The target was a four helix bundle protein from Idiomarinaceae.

Target sequence: MIAIEVGIELCVYVYALTKDFPRDERYGLTSQIRRSAVSIPSNIAEGSNRHSLKDFLRFMHIAKGSLAELETQLIIAVRLGYIDDFANDLISRVLKLINALIRSLNYRITNND

Starting minibinder sequence: MLSEDQKTLVKAWLKPNAPEAAEEVGGTPEEAKQFYLDNLDEVVELFSDPDDREAAREMIEEYRRQQ

The predicted pose of the binder on its target:
Amino acid sequence: MIAIEVGIELCVYVYALTKDFPRDERYGLTSQIRRSAVSIPSNIAEGSNRHSLKDFLRFMHIAKGSLAELETQLIIAVRLGYIDDFANDLISRVLKLINALIRSLNYRITNND
Amino acid sequence: MLSEDQKTLVKAWLKPNAPEAAEEVGGTPEEAKQFYLDNLDEVVELFSDPDDREAAREMIEEYRRQQ
């Protein structure tokens, strides 16, 4: 599943990006950012293994929320001066895949009975 | 065999409506259309029934042969 693969790529990027964050953030912002990143492909994978389309949709919305949380946390990291910038194109690619899947799931749910 | 609604869903990824696609995934209409085409295999993940999955793959493969 492409969305899972790109979500994992985002996680690997985020772990590298946060590697040199201040040690005081180890259990703070660093941990929160990494948790949000891992949650994205994890929830996509869990949703894709559900038998119910409504369950799949529910997990896709959780993944989308985690992506929004991650983006906000990375913006905070930039404003704190921990990083200069981050890869918006990779975040955008994950968001596009999530949005395309959510729309298609809604169509299937509406037209599948 | 896919229902007509299921075929319509797969075709929406093969020949996406450009303004609608841009609303969903952003970018220019042409970039959005290309996004759906670049990610065609994802549409198969929307089907759980093995026969439906195989029928969706066949539609994608036929489109690719015609390119």
């Amino acid at each position: 599943m492409i969305a899972i693969e790109v979500g994992i790529e985002l996680c690997v990027y985020v772990y590298a990006l946060t590697k040199d964050f201040p040690r005081d953030e180890r259990y703070g912002l660093t941990s929160q950012i990494r948790r949000s990143a891992v949650s994205i492909p994890s929830n996509i994978a869990e949703g894709s293994n559900r038998h119910s389309l409504k369950d799949f949709l529910r997990f896709m919305h959780i993944a989308k929320g985690s992506l929004a949380e991650l983006e906000t946390q990375l913006i905070i990291a930039v404003r704190l001066g921990y990083i200069d910038d981050f890869a918006n194109d990779l975040i955008s690619r994950v968001l596009k895949l999530i949005n395309a899947l959510i729309r298609s799931l809604n169509y299937r749910i509406t037209n599948n009975d | 065999m896919l229902s007509e609604d299921q075929k319509t869903l797969v075709k929406a990824w093969l020949k996406p409506n450009a303004p609608e696609a841009a609303e969903e995934v952003g970018g220019t209409p042409e970039e959005a259309k290309q996004f759906y085409l670049d990610n065609l295999d994802e549409v198969v993940e929307l089907f759980s029934d093995p026969d439906d999955r195989e029928a969706a793959r066949e539609m994608i493969e036929e489109y690719r042969r015609q390119q």

All structures and changes in binding reported here were computed, not measured.

With Q6Y in the binder's first helix, predicted binding suffered. Gln6 had only grazed the target's Arg108, and the tyrosine variant could not be placed on the target with confidence. A bulky ring may have fitted poorly at this edge, though so light a contact explained little. The starting design remained the template, the best design so far and the basis for the next variant.

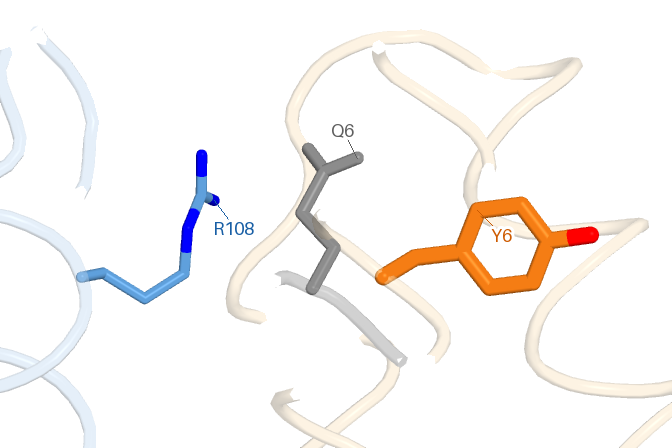
Q6Y laid onto the template's pose near target Arg108, with the old side chain in gray, the new one in orange and the target in blue. In every panel, a dashed line is a polar contact in that particular model; the text follows the consensus of the predictions, so the two can differ.

After D5N, also in the first helix, the predicted affinity was higher, and this variant became the template. Both side chains rested against the target's Asn111, so the contacts did not account for the gain. Asparagine keeps the size of aspartate without its charge, which may have suited a position near the target's acidic C-terminal Asp113.

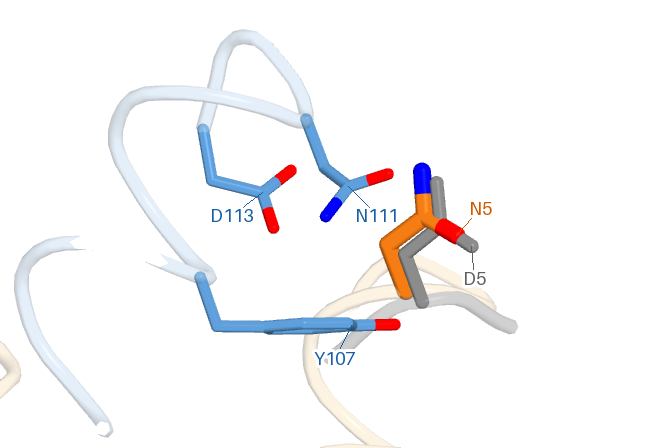
D5N with target Tyr107, Asn111 and Asp113.

A pair of mutations in the binder's third and fourth helices, L40A/A55K, strengthened modelled binding, and both were carried forward. Neither position made lasting contact with the target before or after. Elsewhere, binder Asn5 gained hydrogen bonds to target Tyr107 and Asp113, and binder Thr8 settled against that same tyrosine. The effect was plausibly indirect, through the seating of the first helix, and could not be assigned to either mutation alone.

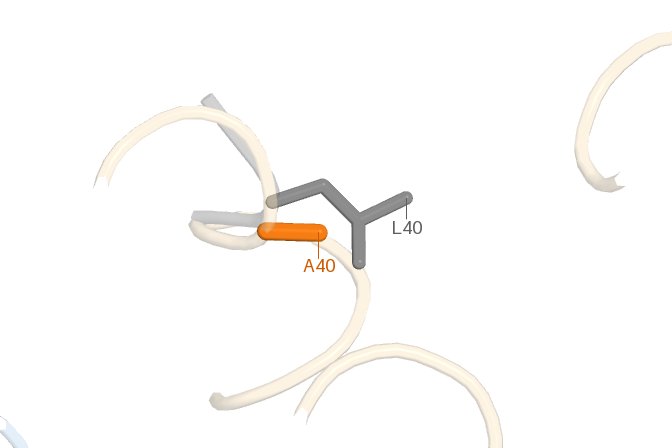
L40A, with no target residue near enough to be drawn.

W13F yielded a binder predicted to grip the target far less firmly than the template. Trp13, in the first helix, had lain against target Ala100 and formed a hydrogen bond to target Ser104, whereas the variant had no reliable bound pose. Phenylalanine is aromatic too, but smaller and without the indole NH, so the site probably depended on the larger ring, its hydrogen bond or both.

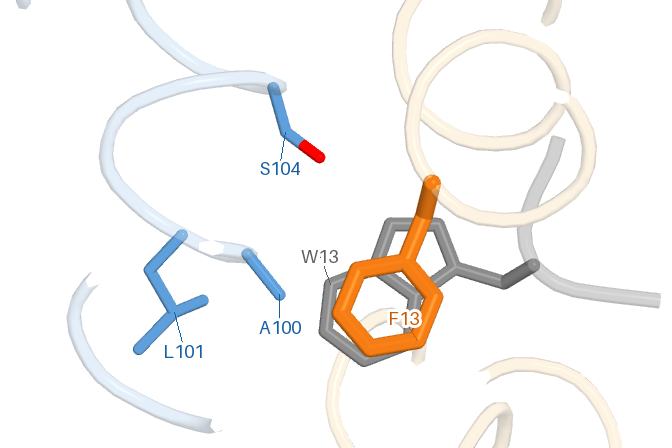
W13F with target Ala100, Leu101 and Ser104.

Y36V in the binder's third helix was expected to lower affinity sharply. Tyr36 had covered the target's Ala100, and with valine the binding geometry became uncertain. An alanine on a helix face leaves room for a large partner, and a short, branched valine probably could not reach across that space.

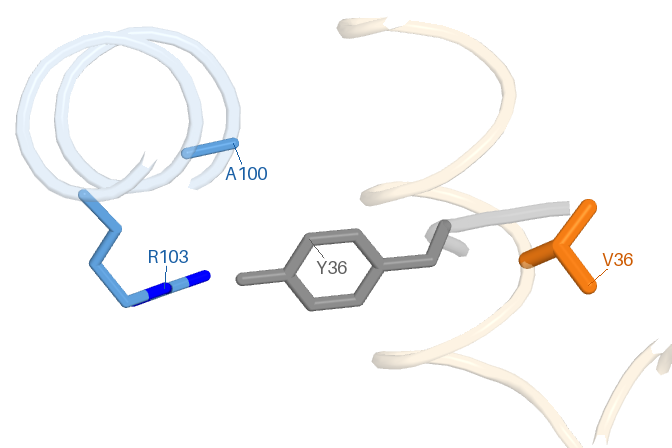
Y36V with target Ala100 and Arg103.

In the case of N39K, about a turn further along that helix, predicted binding suffered badly. Binder Asn39 had sat against target Leu97, and no convincing complex emerged with lysine. A longer, charged side chain may have been hard to accommodate beside that leucine, with the target's positive Arg93 also nearby.

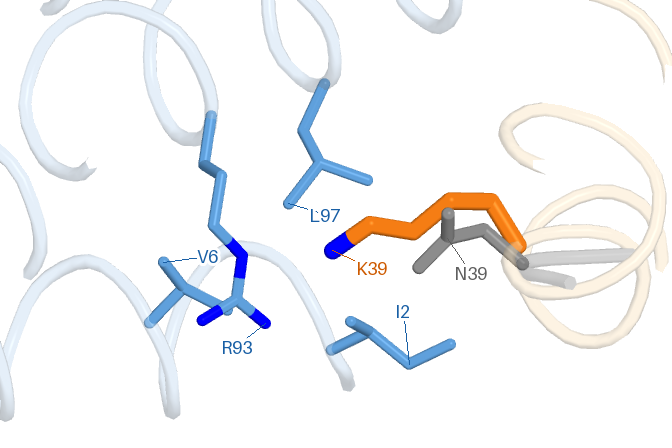
N39K laid onto the template's pose, with target Ile2, Val6, Arg93 and Leu97.

After E24Q/N39S, the computed affinity was much lower. Glu24, in the binder's second helix, had leaned on target Arg103 and formed a salt bridge with it, while binder Asn39 had met target Leu97. The variant could not be positioned reliably. Glutamine cannot form a salt bridge and serine offers less packing surface, so either mutation, or both, could have been responsible.

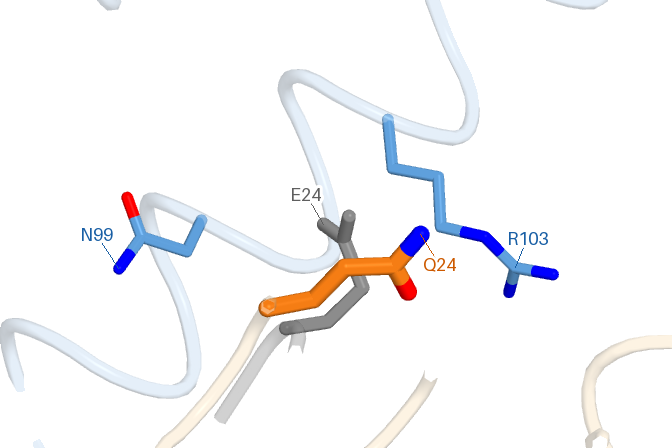
E24Q with target Asn99 and Arg103.

Near the binder's N-terminus, S3T/N5D weakened predicted binding. Ser3, in the opening loop, and Asn5 had both formed hydrogen bonds to target Asp113. In the variant, Thr3 had no persistent contact, and Asp5 kept target Tyr107 and Asn111 but lost Asp113. A new backbone hydrogen bond between binder Glu24 and target Asn99 was evidently not enough to compensate. Repulsion between the two aspartates would fit the earlier D5N result, although S3T may have contributed.

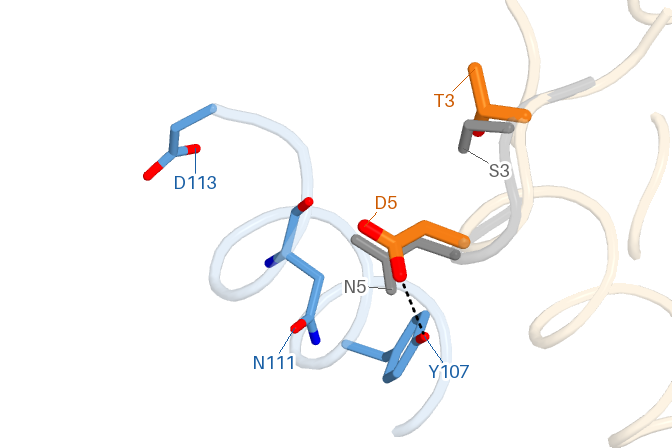
S3T/N5D with target Tyr107, Asn111 and Asp113.

N5M gave a binder whose modelled hold on the target was far weaker than the template's. Asn5 had made hydrogen bonds to target Tyr107 and Asp113 while touching Asn111, and with methionine no trustworthy pose was found. Taken with the aspartate variants, this suggested that being neutral was not sufficient and that the site preferred a compact amide able to donate hydrogen bonds.

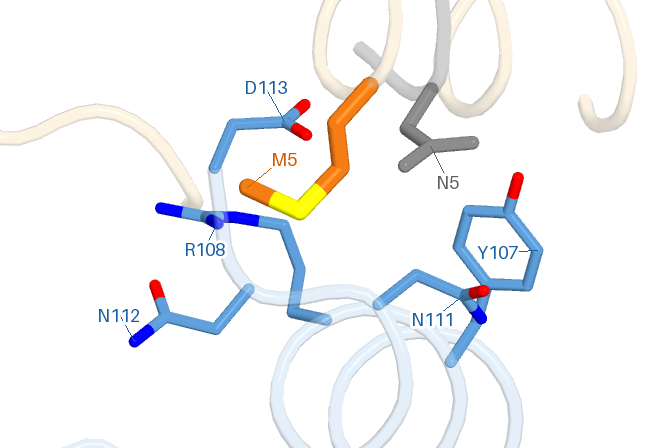
N5M laid onto the template's pose, with target Tyr107, Arg108, Asn111, Asn112 and Asp113.

E24D in the binder was expected to raise affinity, and the variant became the template. Asp24 preserved the packing and salt bridge with target Arg103 and added a backbone hydrogen bond to target Asn99. Binder Glu23 also gained a salt bridge to that arginine, and binder Trp13 came into contact with target Leu101. Shortening the side chain while keeping its charge may have let the second helix sit closer to the target.

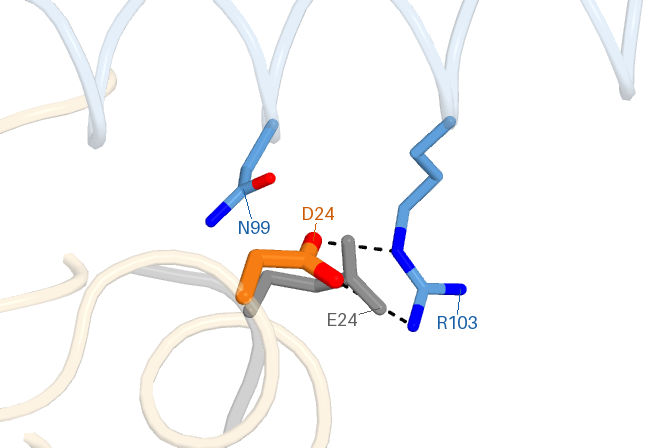
E24D with target Asn99 and Arg103.

As for D51E, predicted binding was essentially unaffected, and the template was kept. Neither acid at this position in the binder's fourth helix engaged the target consistently, so the extra methylene presumably had little to act on.

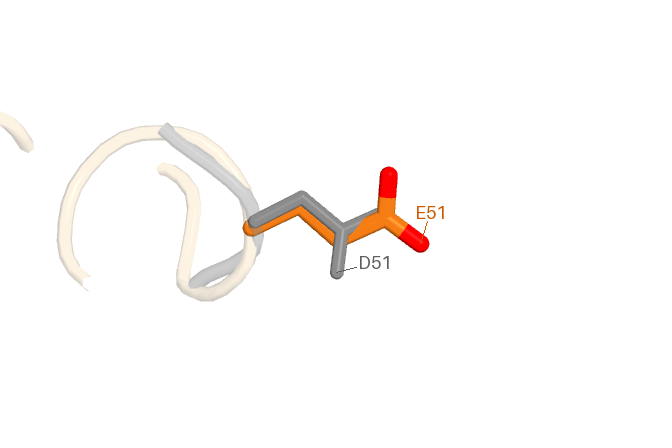
D51E, with no target residue close enough to be shown.

After W13N, the predicted affinity was far lower. In this template Trp13 lay across target Ala100 and Leu101 and bonded to Ser104, and its replacement left the binder's placement in doubt. Asparagine can donate a hydrogen bond, but it lacks the reach and broad nonpolar face of an indole. Polarity alone therefore seemed insufficient here.

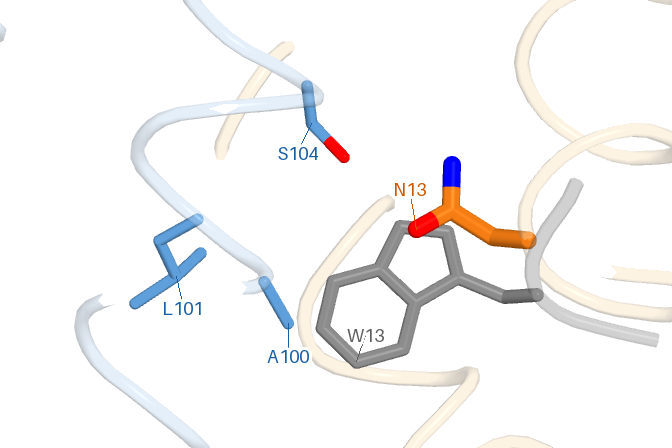
W13N laid onto the template's pose, with target Ala100, Leu101 and Ser104.

A mutation in the binder's opening loop, S3F, greatly weakened modelled binding. Ser3 by then only brushed target Asp113, and Phe3 found no stable partner. The losses lay elsewhere: the hydrogen bonds from binder Asn5 to target Tyr107 and from binder Trp13 to target Ser104 disappeared, as did the salt bridge from binder Glu23 to target Arg103. A large hydrophobic group at the periphery appeared to have shifted the binder enough to disturb the central contacts.

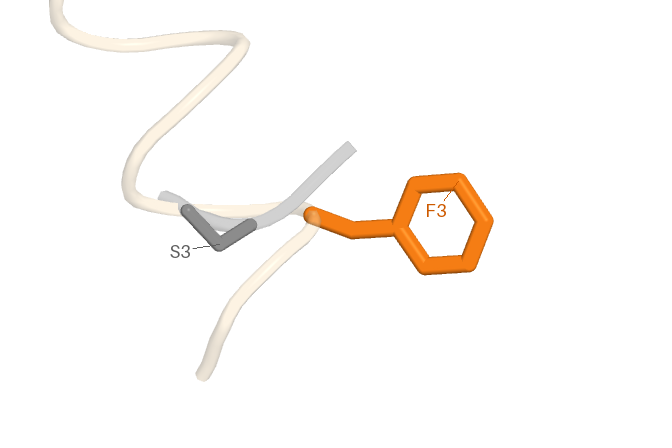
S3F with the template laid onto the variant's pose and no target residue near enough to be drawn.

W13F, made this time on the template carrying Asp24, yielded a binder predicted to hold the target much less firmly. Where Trp13 had engaged target Ala100, Leu101 and Ser104, phenylalanine again gave no dependable complex. The added contacts from the second helix had apparently not made the tryptophan dispensable.

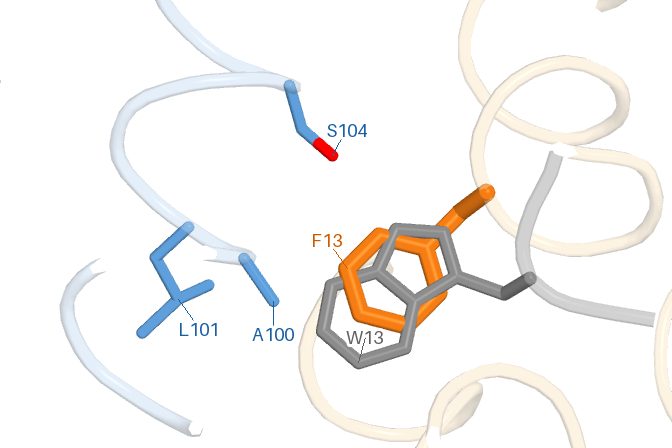
W13F beside target Ala100, Leu101 and Ser104.

E45A/D51E in the binder was expected to leave affinity about the same, and it was not carried forward. Ala45, in the third helix, touched the target's Met1 as Glu45 had, and binder position 51 still made no regular contact. Since D51E alone had also been neutral, the contact with target Met1 probably did not need a carboxylate or a long side chain.

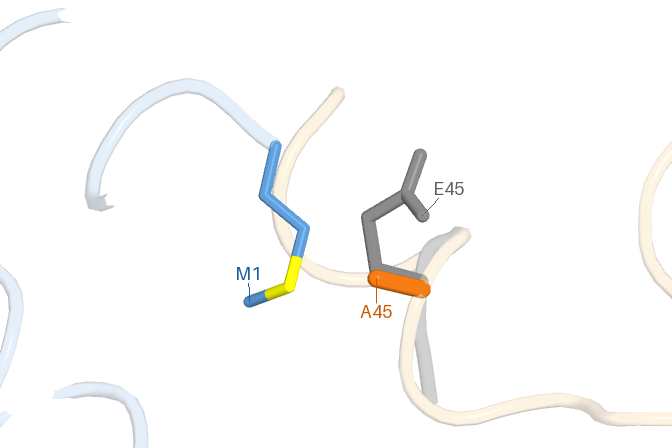
E45A with target Met1.

With E20R in the binder's second helix, predicted binding was largely unchanged, and the template stood. Arg20 lay against target Arg103 as Glu20 had, although it now brought two positive charges close together. The reversal may have been tolerated because binder Glu23 and Asp24, rather than Glu20, supplied the salt bridges to that arginine in this template.

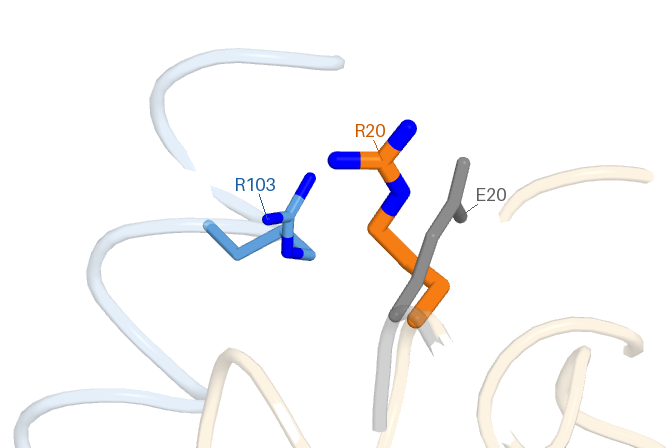
E20R with target Arg103.

The best design overall carried D5N/E24D/L40A/A55K. It was predicted to bind far better than the starting design, and its interface was modelled with confidence.

Final sequence: MLSENQKTLVKAWLKPNAPEAAEDVGGTPEEAKQFYLDNADEVVELFSDPDDREKAREMIEEYRRQQ

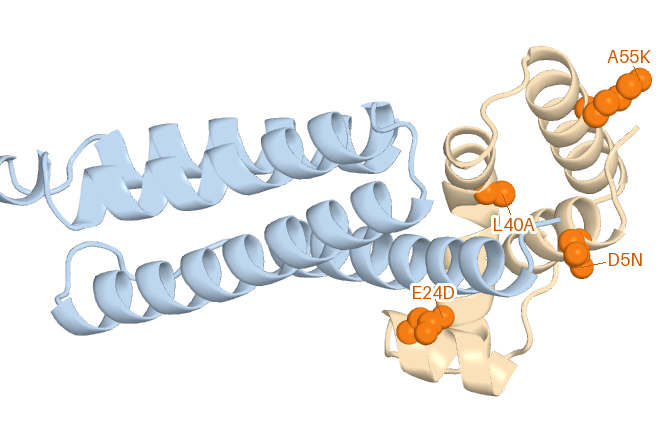
The whole final complex, with the target in pale blue, the binder in pale orange and the side chains that differ from the start as orange spheres.

The predictions favored a binder that covered the target's C-terminal helix with large side chains and flanked them with short polar ones. At the center, they favored tryptophan at binder position 13 against target Ala100, Leu101 and Ser104, with tyrosine at binder position 36 also covering that alanine. Around these, they favored a neutral amide at binder position 5 for target Tyr107, Asn111 and Asp113, a short acid at binder position 24 working with Glu23 on target Arg103, and asparagine over lysine at binder position 39 beside target Leu97.

Other parts of the modelled interface were never mutated, so their preferences remained untested. Binder Leu9 and Leu46 packed around target Ser104 and Arg108, binder Val25 and Phe35 met target Lys96, and binder Glu42 bonded to the backbone of target Ile2 and Ala3. Binder positions 20, 45 and 51 tolerated the mutations tried, and Ala40 and Lys55 were favored as a pair without steady contacts of their own. Within the binder, the predictions argued against shrinking Trp13 or Tyr36, placing aspartate or methionine at position 5, combining a neutral residue 24 with serine at 39, and adding aromatic bulk at positions 3 or 6.